Engineer: The target is an ArsR family transcriptional regulator from Halobacteria: MSSPTDLPIDDGVVDAISALSNRTRLEILLALVEAEREQQQQWLTMSFTELYDAVDIESTSQFSYHLEQLCGWFIAETPEGYRLTYGGDKIVRTIRSGLYESTHVFDDVAVGGCCVFCGGNSLVATVDGERFVVRCRDCETPLLVDLLPRSQTRNRSPAAVVDSVGYRIWSTHTLVHGGVCPECYGAVDTAVDEHDHDDFTAYTLAHTCRECQFLIHMPLEVTAAFHPAAVGFFWDHGISVLDTPLWEFFEFIVTETMTTDVASTDPLEATVEITFDDETLRLAIDDSFQVTPIPTDGR

The starting design is an 81-residue minibinder: MFEVLEEEEEGGNSIIIFVYLSGDDDDELKDDLKELHDFIEEIEEENDDSVSIHLFVYRLKDDDDDGKKKYLVLIFIRRYR

This is the structural model for those sequences.
């Protein structure tokens, strides 16, 4: 431990977190969120009196003290009144998404797709609390392990929980492709990595948030699959990309439905080819990681 | 055959592990998959089950098709604390 004068955490951060550890102050934040919800208006401004009346506290001086502790970090004071800051809004929503009492559990629910190893259709999903697992019952190997917030499993059938994972993956991809962090919305840097193993080369994209250090890796093929032309191509062949979980994308790669040719990595020059029966869609990926359909004669 | 080829760690909370699987017959592949299963369980235990693990699988081709099934498995790990 370094000396007390060499702390890694800013005193301002400690003050912000301390402001949240009080029931009255949490009630003030919740009152603003509830008013926004009831009026269907984000960034709603409330006067001192309106906010005071919304919180069950007898003393205006006590209320004023608590409100002052929240101003800056979680509440913005304007000439028109008080509103949540972006940070205040995110904190309250995050707490509410994880604060449900009940844990949701389901055992082996059949899910779509085939096992990439055995080709069988014995894939199942389980949820135990926040732990989500997809595995092949024949091979016993997990294909995906993930953490779901309790709000994702609440008020959903097991099948709907499974579906929601697919939409979360789509959302993550859309954001990072646009250079936006899915955790904090900060700027994201993208780099291509090359992985050589014997005669095979795998290409992945690394998406790194400049602000919160969020990092996700994706195979290059996945990036092309979410382009509108690819989405339409899959749709024309009976596949909804928005509903396709990662374990089903693995099948496309294993069966060579999707193939990749990388002519160069610096600058990036790559082509992904998607093939169904006699039809082929080709997509170029350039050094800016933009995906562009390549016209094909006779298609 | 089950072989861990490479581990790449970037940013402290994100890891890629490359695993090679090769089996002459169904029994060898079955043994390889059991090792993969055990390996994934070990990763979960080392992270107190607070981890996301996604597998991407490439079926490998080679010039002398000797009937072996060969896979490169990319294990994408994100750790939560």
């Amino acid at each position: 431990m370094s000396s007390p004068t060499d702390l890694p955490i800013d005193d301002g951060v400690v003050d912000a977190i301390s402001a949240l550890s009080n029931r009255t102050r949490l009630e003030i934040l919740l009152a603003l969120v509830e008013a926004e919800r009831e009026q269907q208006q984000q960034w709603l401004t409330m006067s001192f009196t309106e906010l005071y009346d919304a919180v069950d506290i007898e003393s205006t001086s006590q209320f004023s003290y608590h409100l002052e502790q929240l101003c800056g970090w979680f509440i913005a004071e304007t000439p028109e009144g008080y509103r949540l800051t972006y940070g205040g809004d995110k904190i309250v929503r995050t707490i509410r998404s994880g604060l449900y009492e009940s844990t949701h559990v389901f055992d082996d629910v059949a899910v779509g797709g085939c096992c990439v190893f055995c080709g069988g259709n014995s894939l199942v999903a389980t949820v135990d609390g926040e732990r989500f697992v997809v595995r092949c019952r024949d091979c016993e190997t997990p294909l995906l392990v993930d953490l779901l917030p309790r709000s994702q499993t609440r008020n959903r059938s097991p099948a709907a929980v499974v579906d929601s994972v697919g939409y979360r993956i789509w959302s993550t991809h859309t954001l990072v492709h646009g250079g936006v962090c899915p955790e904090c919305y900060g700027a994201v840097d993208t780099a291509v990595d090359e992985h050589d193993h014997d005669d095979f080369t795998a290409y992945t994209l690394a998406h790194t948030c400049r602000e919160c250090q969020f990092l996700i890796h994706m195979p290059l093929e996945v990036t092309a699959a979410f382009h509108p032309a690819a989405v339409g191509f899959f749709w024309d062949h009976g596949i909804s990309v928005l509903d396709t979980p990662l374990w089903e994308f693995f099948e496309f790669i294993v069966t060579e439905t999707m193939t990749t040719d990388v002519a160069s990595t610096d600058p990036l020059e790559a082509t992904v080819e998607i093939t169904f029966d006699d039809e082929t869609l080709r997509l170029a990926i350039d050094d800016s990681f933009q995906v562009t359909p390549i016209p094909t004669d006779g298609r | 055959m089950f072989e861990v080829l490479e581990e790449e760690e970037e940013g402290g909370n994100s890891i890629i592990i490359f695993v090679y699987l090769s089996g002459d017959d169904d029994d060898e592949l079955k043994d390889d998959l059991k090792e993969l299963h055990d390996f994934i369980e070990e990763i979960e235990e080392e992270n107190d089950d607070s981890v996301s693990i996604h597998l991407f699988v490439y079926r490998l081709k080679d010039d002398d098709d000797d009937g072996k099934k060969k896979y490169l498995v990319l294990i994408f790990i994100r750790r939560y604390r």

How does it sit?

Analyst: All structures and outcomes here come from computed models of the complex, not from measurements. The binder's third strand pairs with the target's strand at L143 and V145, while its helix lies against target F117 and P142. The other strands reach target H195, H197 and H217. Throughout, residues numbered above 100 are the target's, and the rest are the binder's.

Engineer: With that as the reference, what does I15→S + H37→S + D49→G do?

Analyst: It is predicted to be beneficial, and this design becomes the reference. On the helix, H37 rests against target P142, whereas the smaller serine only grazes E140 and P142. Position 15 has no lasting target contact, and loop position 49 stays at the fringe of L147. These contacts don't explain the gain, and no single substitution can take the credit.

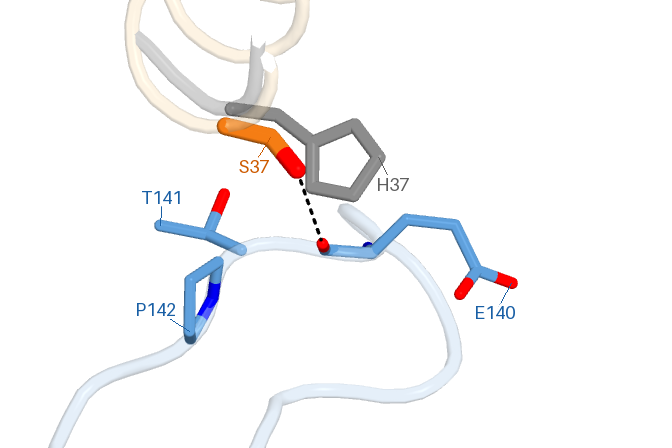
H37→S is shown with the old side chain gray, the new one orange, and target E140, T141 and P142 blue. Each close-up shows one of several predicted models, with close polar atoms joined by dashes; some don't hold up in repeat predictions, and the text doesn't count them.

Engineer: What about S37→T + I40→M + L55→V?

Analyst: The prediction is neutral, so the reference stays. Threonine and methionine both lie against target P142, and valine keeps leucine's packing and backbone hydrogen bond with L143. Positions 40 and 55 seem to accept some other aliphatic side chains.

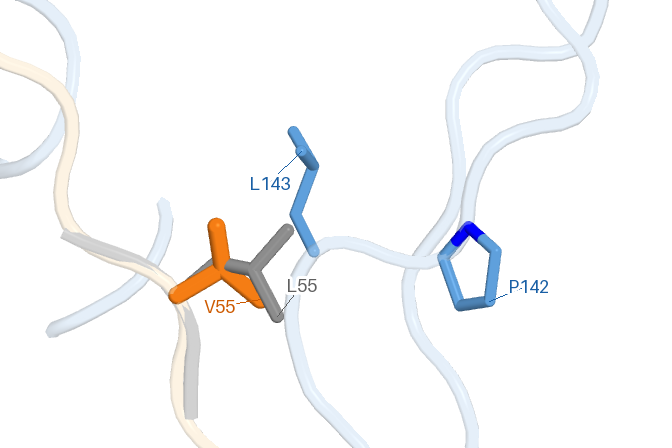
L55→V is shown beside target P142 and L143.

Engineer: And R78→W, on the fourth strand?

Analyst: That is predicted to be neutral and is not kept. Arginine contacts target F214 and I216; tryptophan contacts I216 and H217 and hydrogen-bonds to the L215 backbone. Binder S14 and I16 lose their contacts with H217, which may offset the new ones.

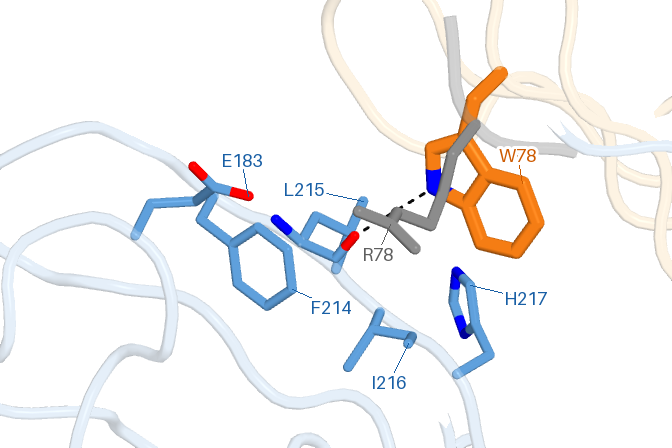
R78→W appears with target E183 and F214 through H217.

Engineer: How does V51→L + L55→F + R78→E fare?

Analyst: It is predicted to be strongly deleterious. Phenylalanine spreads over target P142 to L144 but loses the backbone hydrogen bond to L143, perhaps because its bulk disturbs the strand pairing. Glutamate gives up arginine's contact with the nonpolar F214 and I216, while position 51 remains peripheral. Their shares of the loss can't be separated.

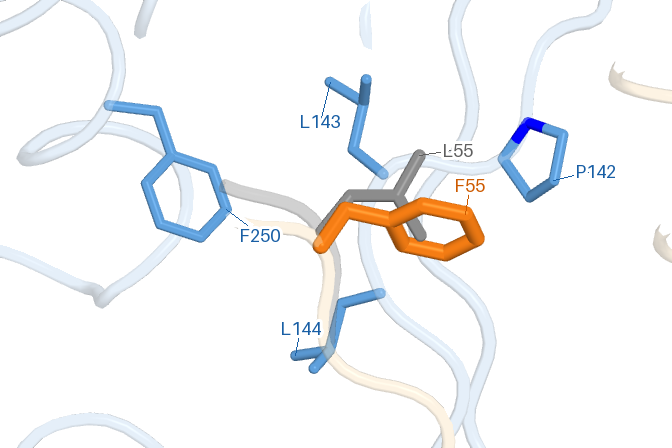
L55→F is drawn among target P142, L143, L144 and F250.

Engineer: What happens with F56→Q?

Analyst: This substitution is predicted to be neutral, and F56 stays. From the third strand, the ring meets target P219, V222, F250 and I253, while glutamate retains only P219 and I253. The contacts don't show why giving up that hydrophobic surface costs so little.

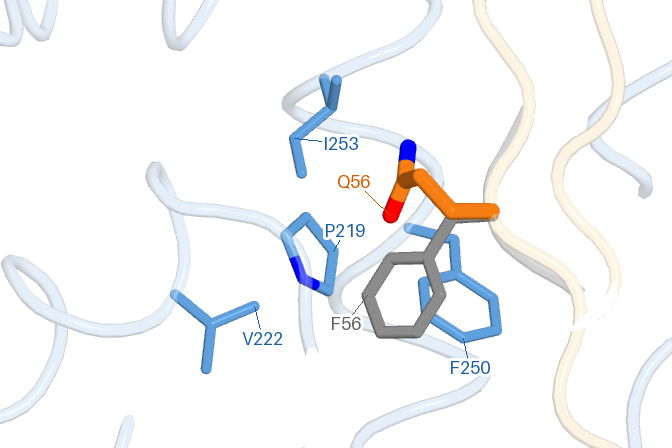
F56→Q is shown against target P219, V222, F250 and I253.

Engineer: And L36→K, in the helix?

Analyst: A strongly deleterious effect is predicted. Leucine sits against target F117, but with lysine the binder has no reliable placement. A likely reason is that burying a charge in this nonpolar patch strips it of water without supplying an opposite charge.

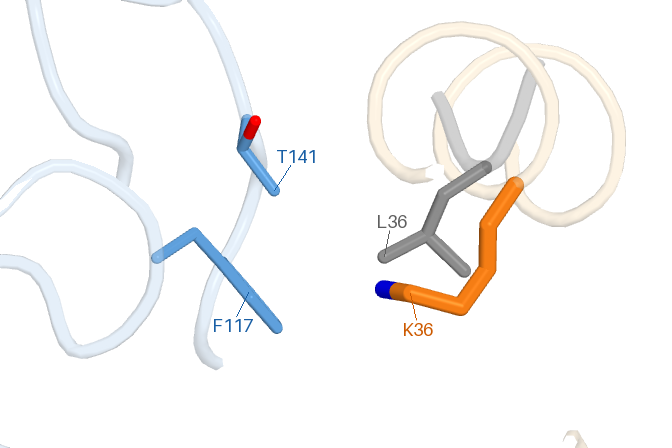
L36→K appears beside target F117 and T141.

Engineer: What does K61→Y do?

Analyst: It comes out neutral in the prediction, leaving the reference unchanged. The loop lysine forms a salt bridge with target E256, which tyrosine merely brushes. That ion pair probably contributes little, as is common when water competes for the charges.

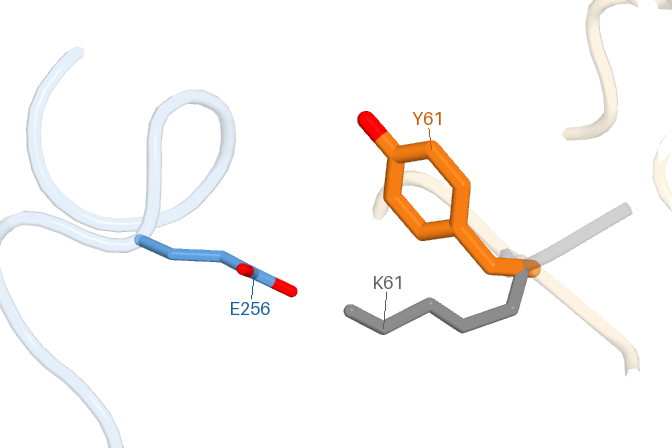
K61→Y is drawn with target E256.

Engineer: How about I40→P?

Analyst: That is predicted to be highly deleterious. Isoleucine rests on target P142, and the proline design has no dependable bound arrangement. Proline lacks the backbone NH that a helix needs, so it may distort this one. That fits the earlier tolerance of methionine, which suits helices.

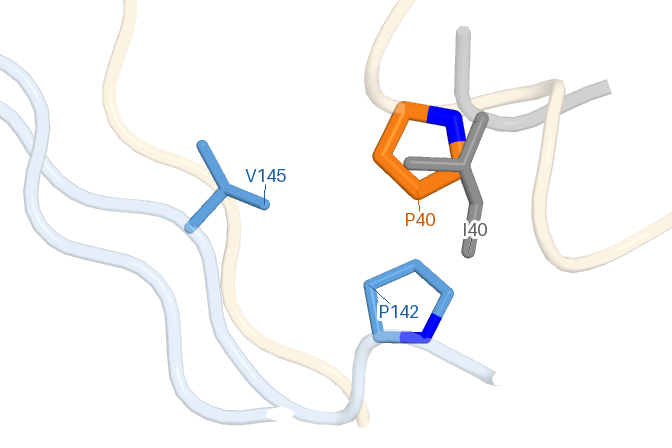
I40→P is shown near target P142 and V145.

Engineer: What comes of E8→M + E44→D + L55→A?

Analyst: Together they are predicted to be strongly deleterious. Methionine gains contact with target H195 and H217. Aspartate preserves the salt bridge to R131 but no longer reaches V145, and alanine keeps the backbone bond to L143 without leucine's packing. Binder Y71 also lets go of F117. Thinner packing around the paired strands is a plausible cause, though no substitution is isolated.

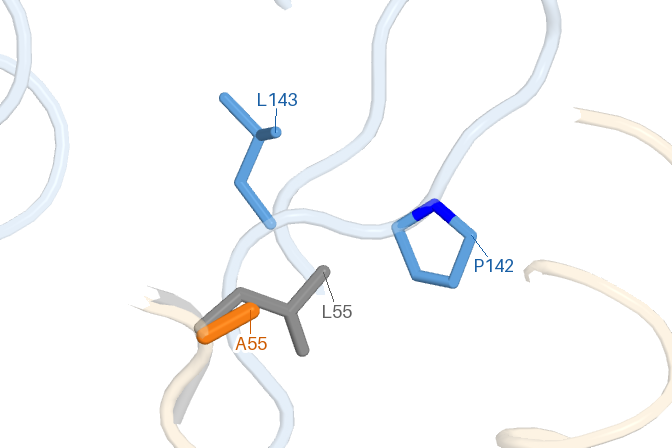
L55→A appears next to target P142 and L143.

Engineer: And I16→Q + L36→N + S50→F?

Analyst: This design is predicted to be severely deleterious, with a placement too uncertain to read new contacts. In the reference, I16 lies against target H217, L36 against F117, and S50 at the edge of L147. A polar residue at 36 may be the problem, as lysine suggests, but the other substitutions could contribute.

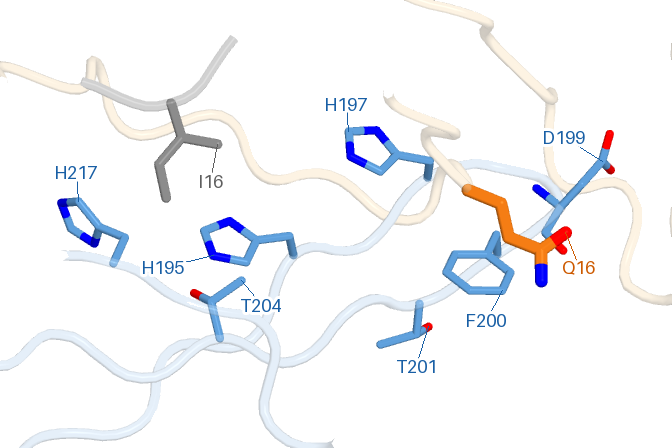
I16→Q is laid onto the reference's pose, with target residues including H195, H197 and H217.

Engineer: What about L5→T + L29→F + R78→V?

Analyst: The predicted effect is strongly deleterious. Threonine loses the first strand's leucine contact with target H197, and neighbouring binder E6 loses its own. Phenylalanine settles more fully against F117, and valine still meets F214 and I216. Loosening of the first strand may matter, but the contacts don't clearly account for so large a drop.

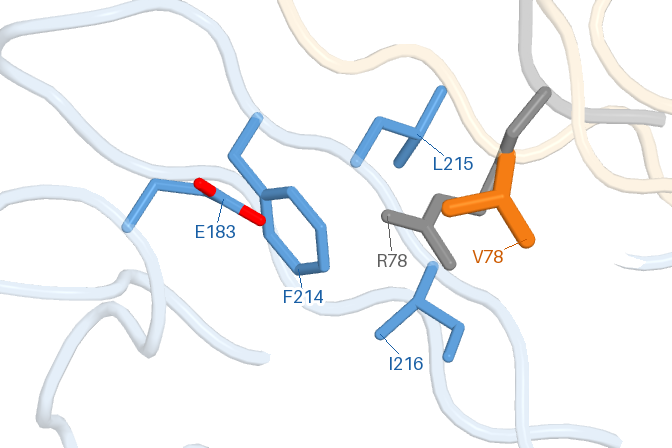
R78→V is shown with target E183, F214, L215 and I216.

Engineer: How does E8→I + L55→Q + F76→Y compare?

Analyst: It is predicted to be deleterious. Position 8 still only skims target H195. Glutamine exchanges leucine's packing and backbone pairing with L143 for a hydrogen bond to the P142 backbone. The ring at 76 shifts from H217, M218 and P219 to L215 and I216, bonding to the L215 backbone. The new polar bonds may not repay the lost packing.

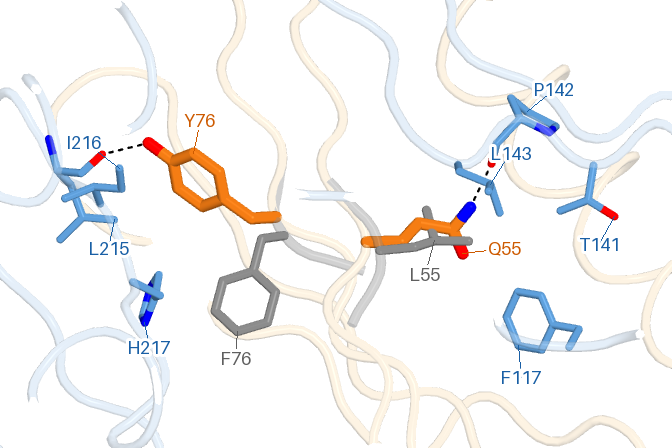
F76→Y and L55→Q are drawn with target residues including P142, L143 and L215 through H217.

Engineer: And I16→N + L29→F + Y58→F?

Analyst: That combination is also predicted to be deleterious. Asparagine largely withdraws from target H217, while F29 gains contact with F117. F58 stays against F200 and I253 but lacks the hydroxyl that bonds to E221, and binder L55 loses its backbone bond to L143. Any of these losses could contribute.

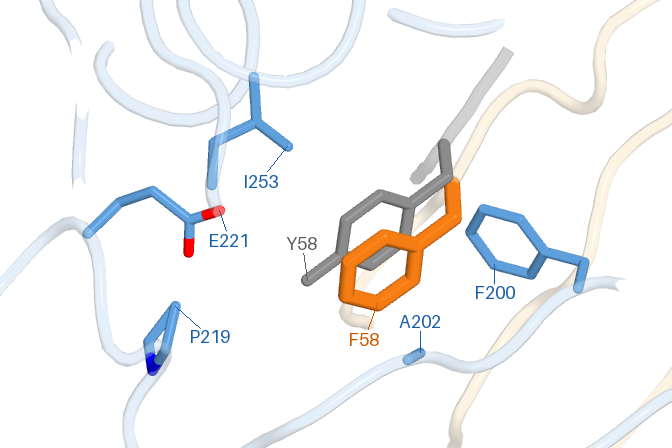
Y58→F appears among target F200, A202, P219, E221 and I253.

Engineer: What does H54→Y do, on the third strand?

Analyst: It is predicted to be beneficial and is carried into the new reference. Histidine contacts target L144 and hydrogen-bonds to D146. Tyrosine does both while also pressing against D146, I169 and L246. The longer side chain appears to fill a largely hydrophobic recess without sacrificing the polar bond. Its binder neighbours S52 and I53 gain packing too, although E6 and S14 lose contacts.

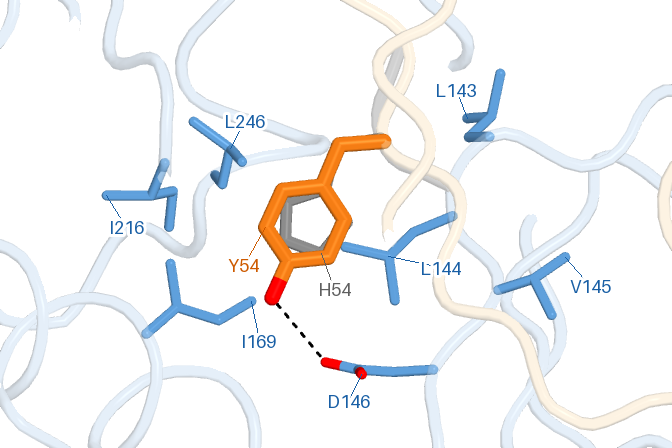
H54→Y is shown with target residues including L144, D146, I169 and L246.

Engineer: From there, what about S14→K + F18→K + Y54→Q?

Analyst: The prediction is deleterious, so the reference holds. K14 finds no stable partner, and K18 replaces the ring's contact with target H195 with a hydrogen bond to the D196 backbone. Glutamine at 54 keeps L144 but loses D146, I169 and L246. This fits a role for tyrosine's reach, though the lysines may share the blame.

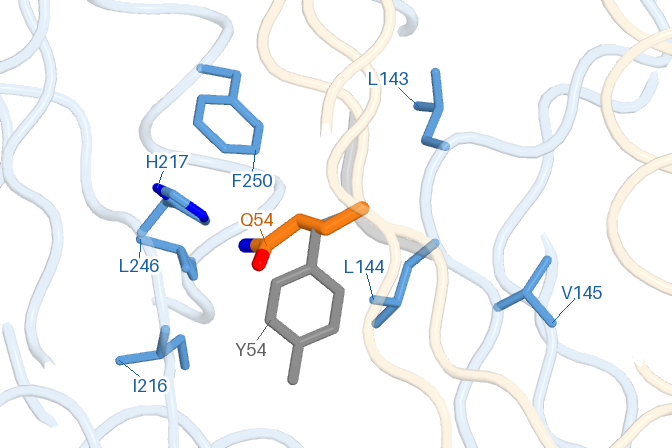
Y54→Q is drawn with target residues including L144, V145 and L246.

Engineer: How does E44→I fare?

Analyst: It is predicted to be neutral and is not adopted. Isoleucine maintains the helix's contact with target V145 but cannot form the salt bridge to R131. The charge seems dispensable when the packing is preserved.

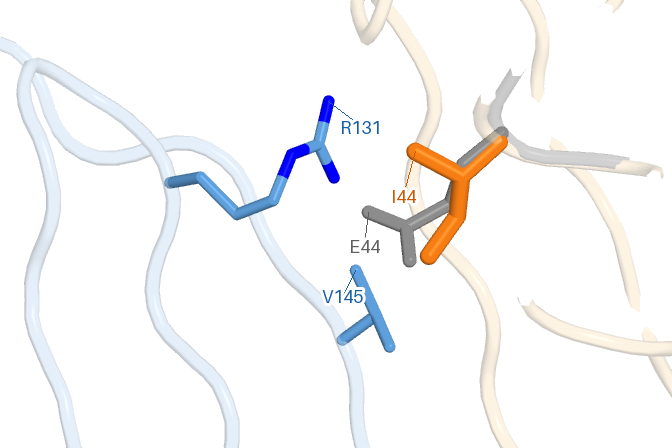
E44→I appears beside target R131 and V145.

Engineer: And Y71→W?

Analyst: A neutral effect is predicted, so Y71 remains. This fourth-strand tyrosine leans on target F117 and hydrogen-bonds to its backbone. Tryptophan loses that bond but covers V116 and V254 as well as F117, apparently an even trade.

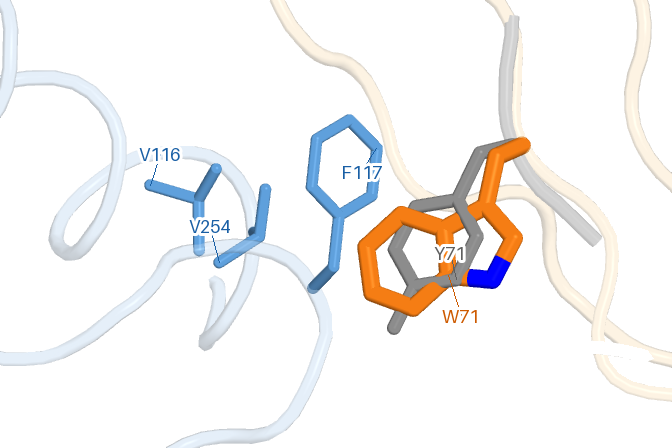
Y71→W is shown against target V116, F117 and V254.

Engineer: Which design is best overall?

Analyst: The one carrying I15→S + H37→S + D49→G + H54→Y. It is predicted to be far better than the start, with a confidently modelled interface: MFEVLEEEEEGGNSSIIFVYLSGDDDDELKDDLKELSDFIEEIEEENDGSVSIYLFVYRLKDDDDDGKKKYLVLIFIRRYR

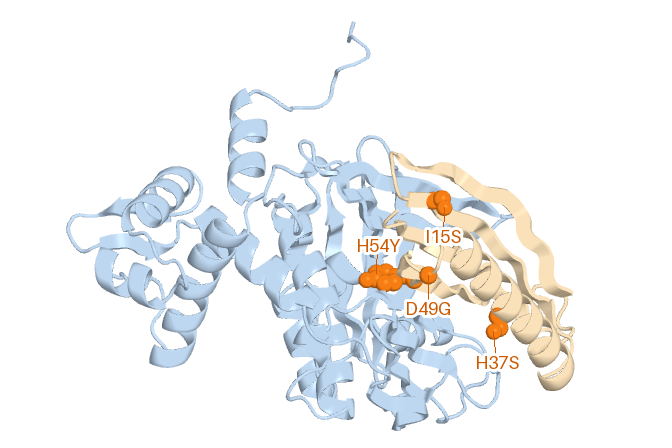
The whole final complex shows the target in pale blue and the binder in pale orange, with side chains that differ from the start as orange spheres.

Engineer: What does this target want from a binder?

Analyst: The predictions favor a strand that pairs with the target's, as binder I53 does with V145, and lays nonpolar side chains across the adjoining surface. The clearest preference is tyrosine at 54, reaching I169 and L246 while bonding to D146. Position 55 appears to suit leucine or valine against L143; phenylalanine, alanine and glutamine all occur in poorer designs, though always with other substitutions.

On the helix, they favor a hydrophobic residue at 36 against F117 and a nonpolar, helix-compatible one at 40 against P142. Combined substitutions give weaker support for keeping L5, I16, F18 and F76 against the target's histidines, and Y58 beside F200. There is more latitude at 56, 71 and 78, and the salt bridges from 44 and 61 each look optional. The predictions argue against a charged or polar residue at 36, proline at 40, and giving up nonpolar packing at 54 or 55.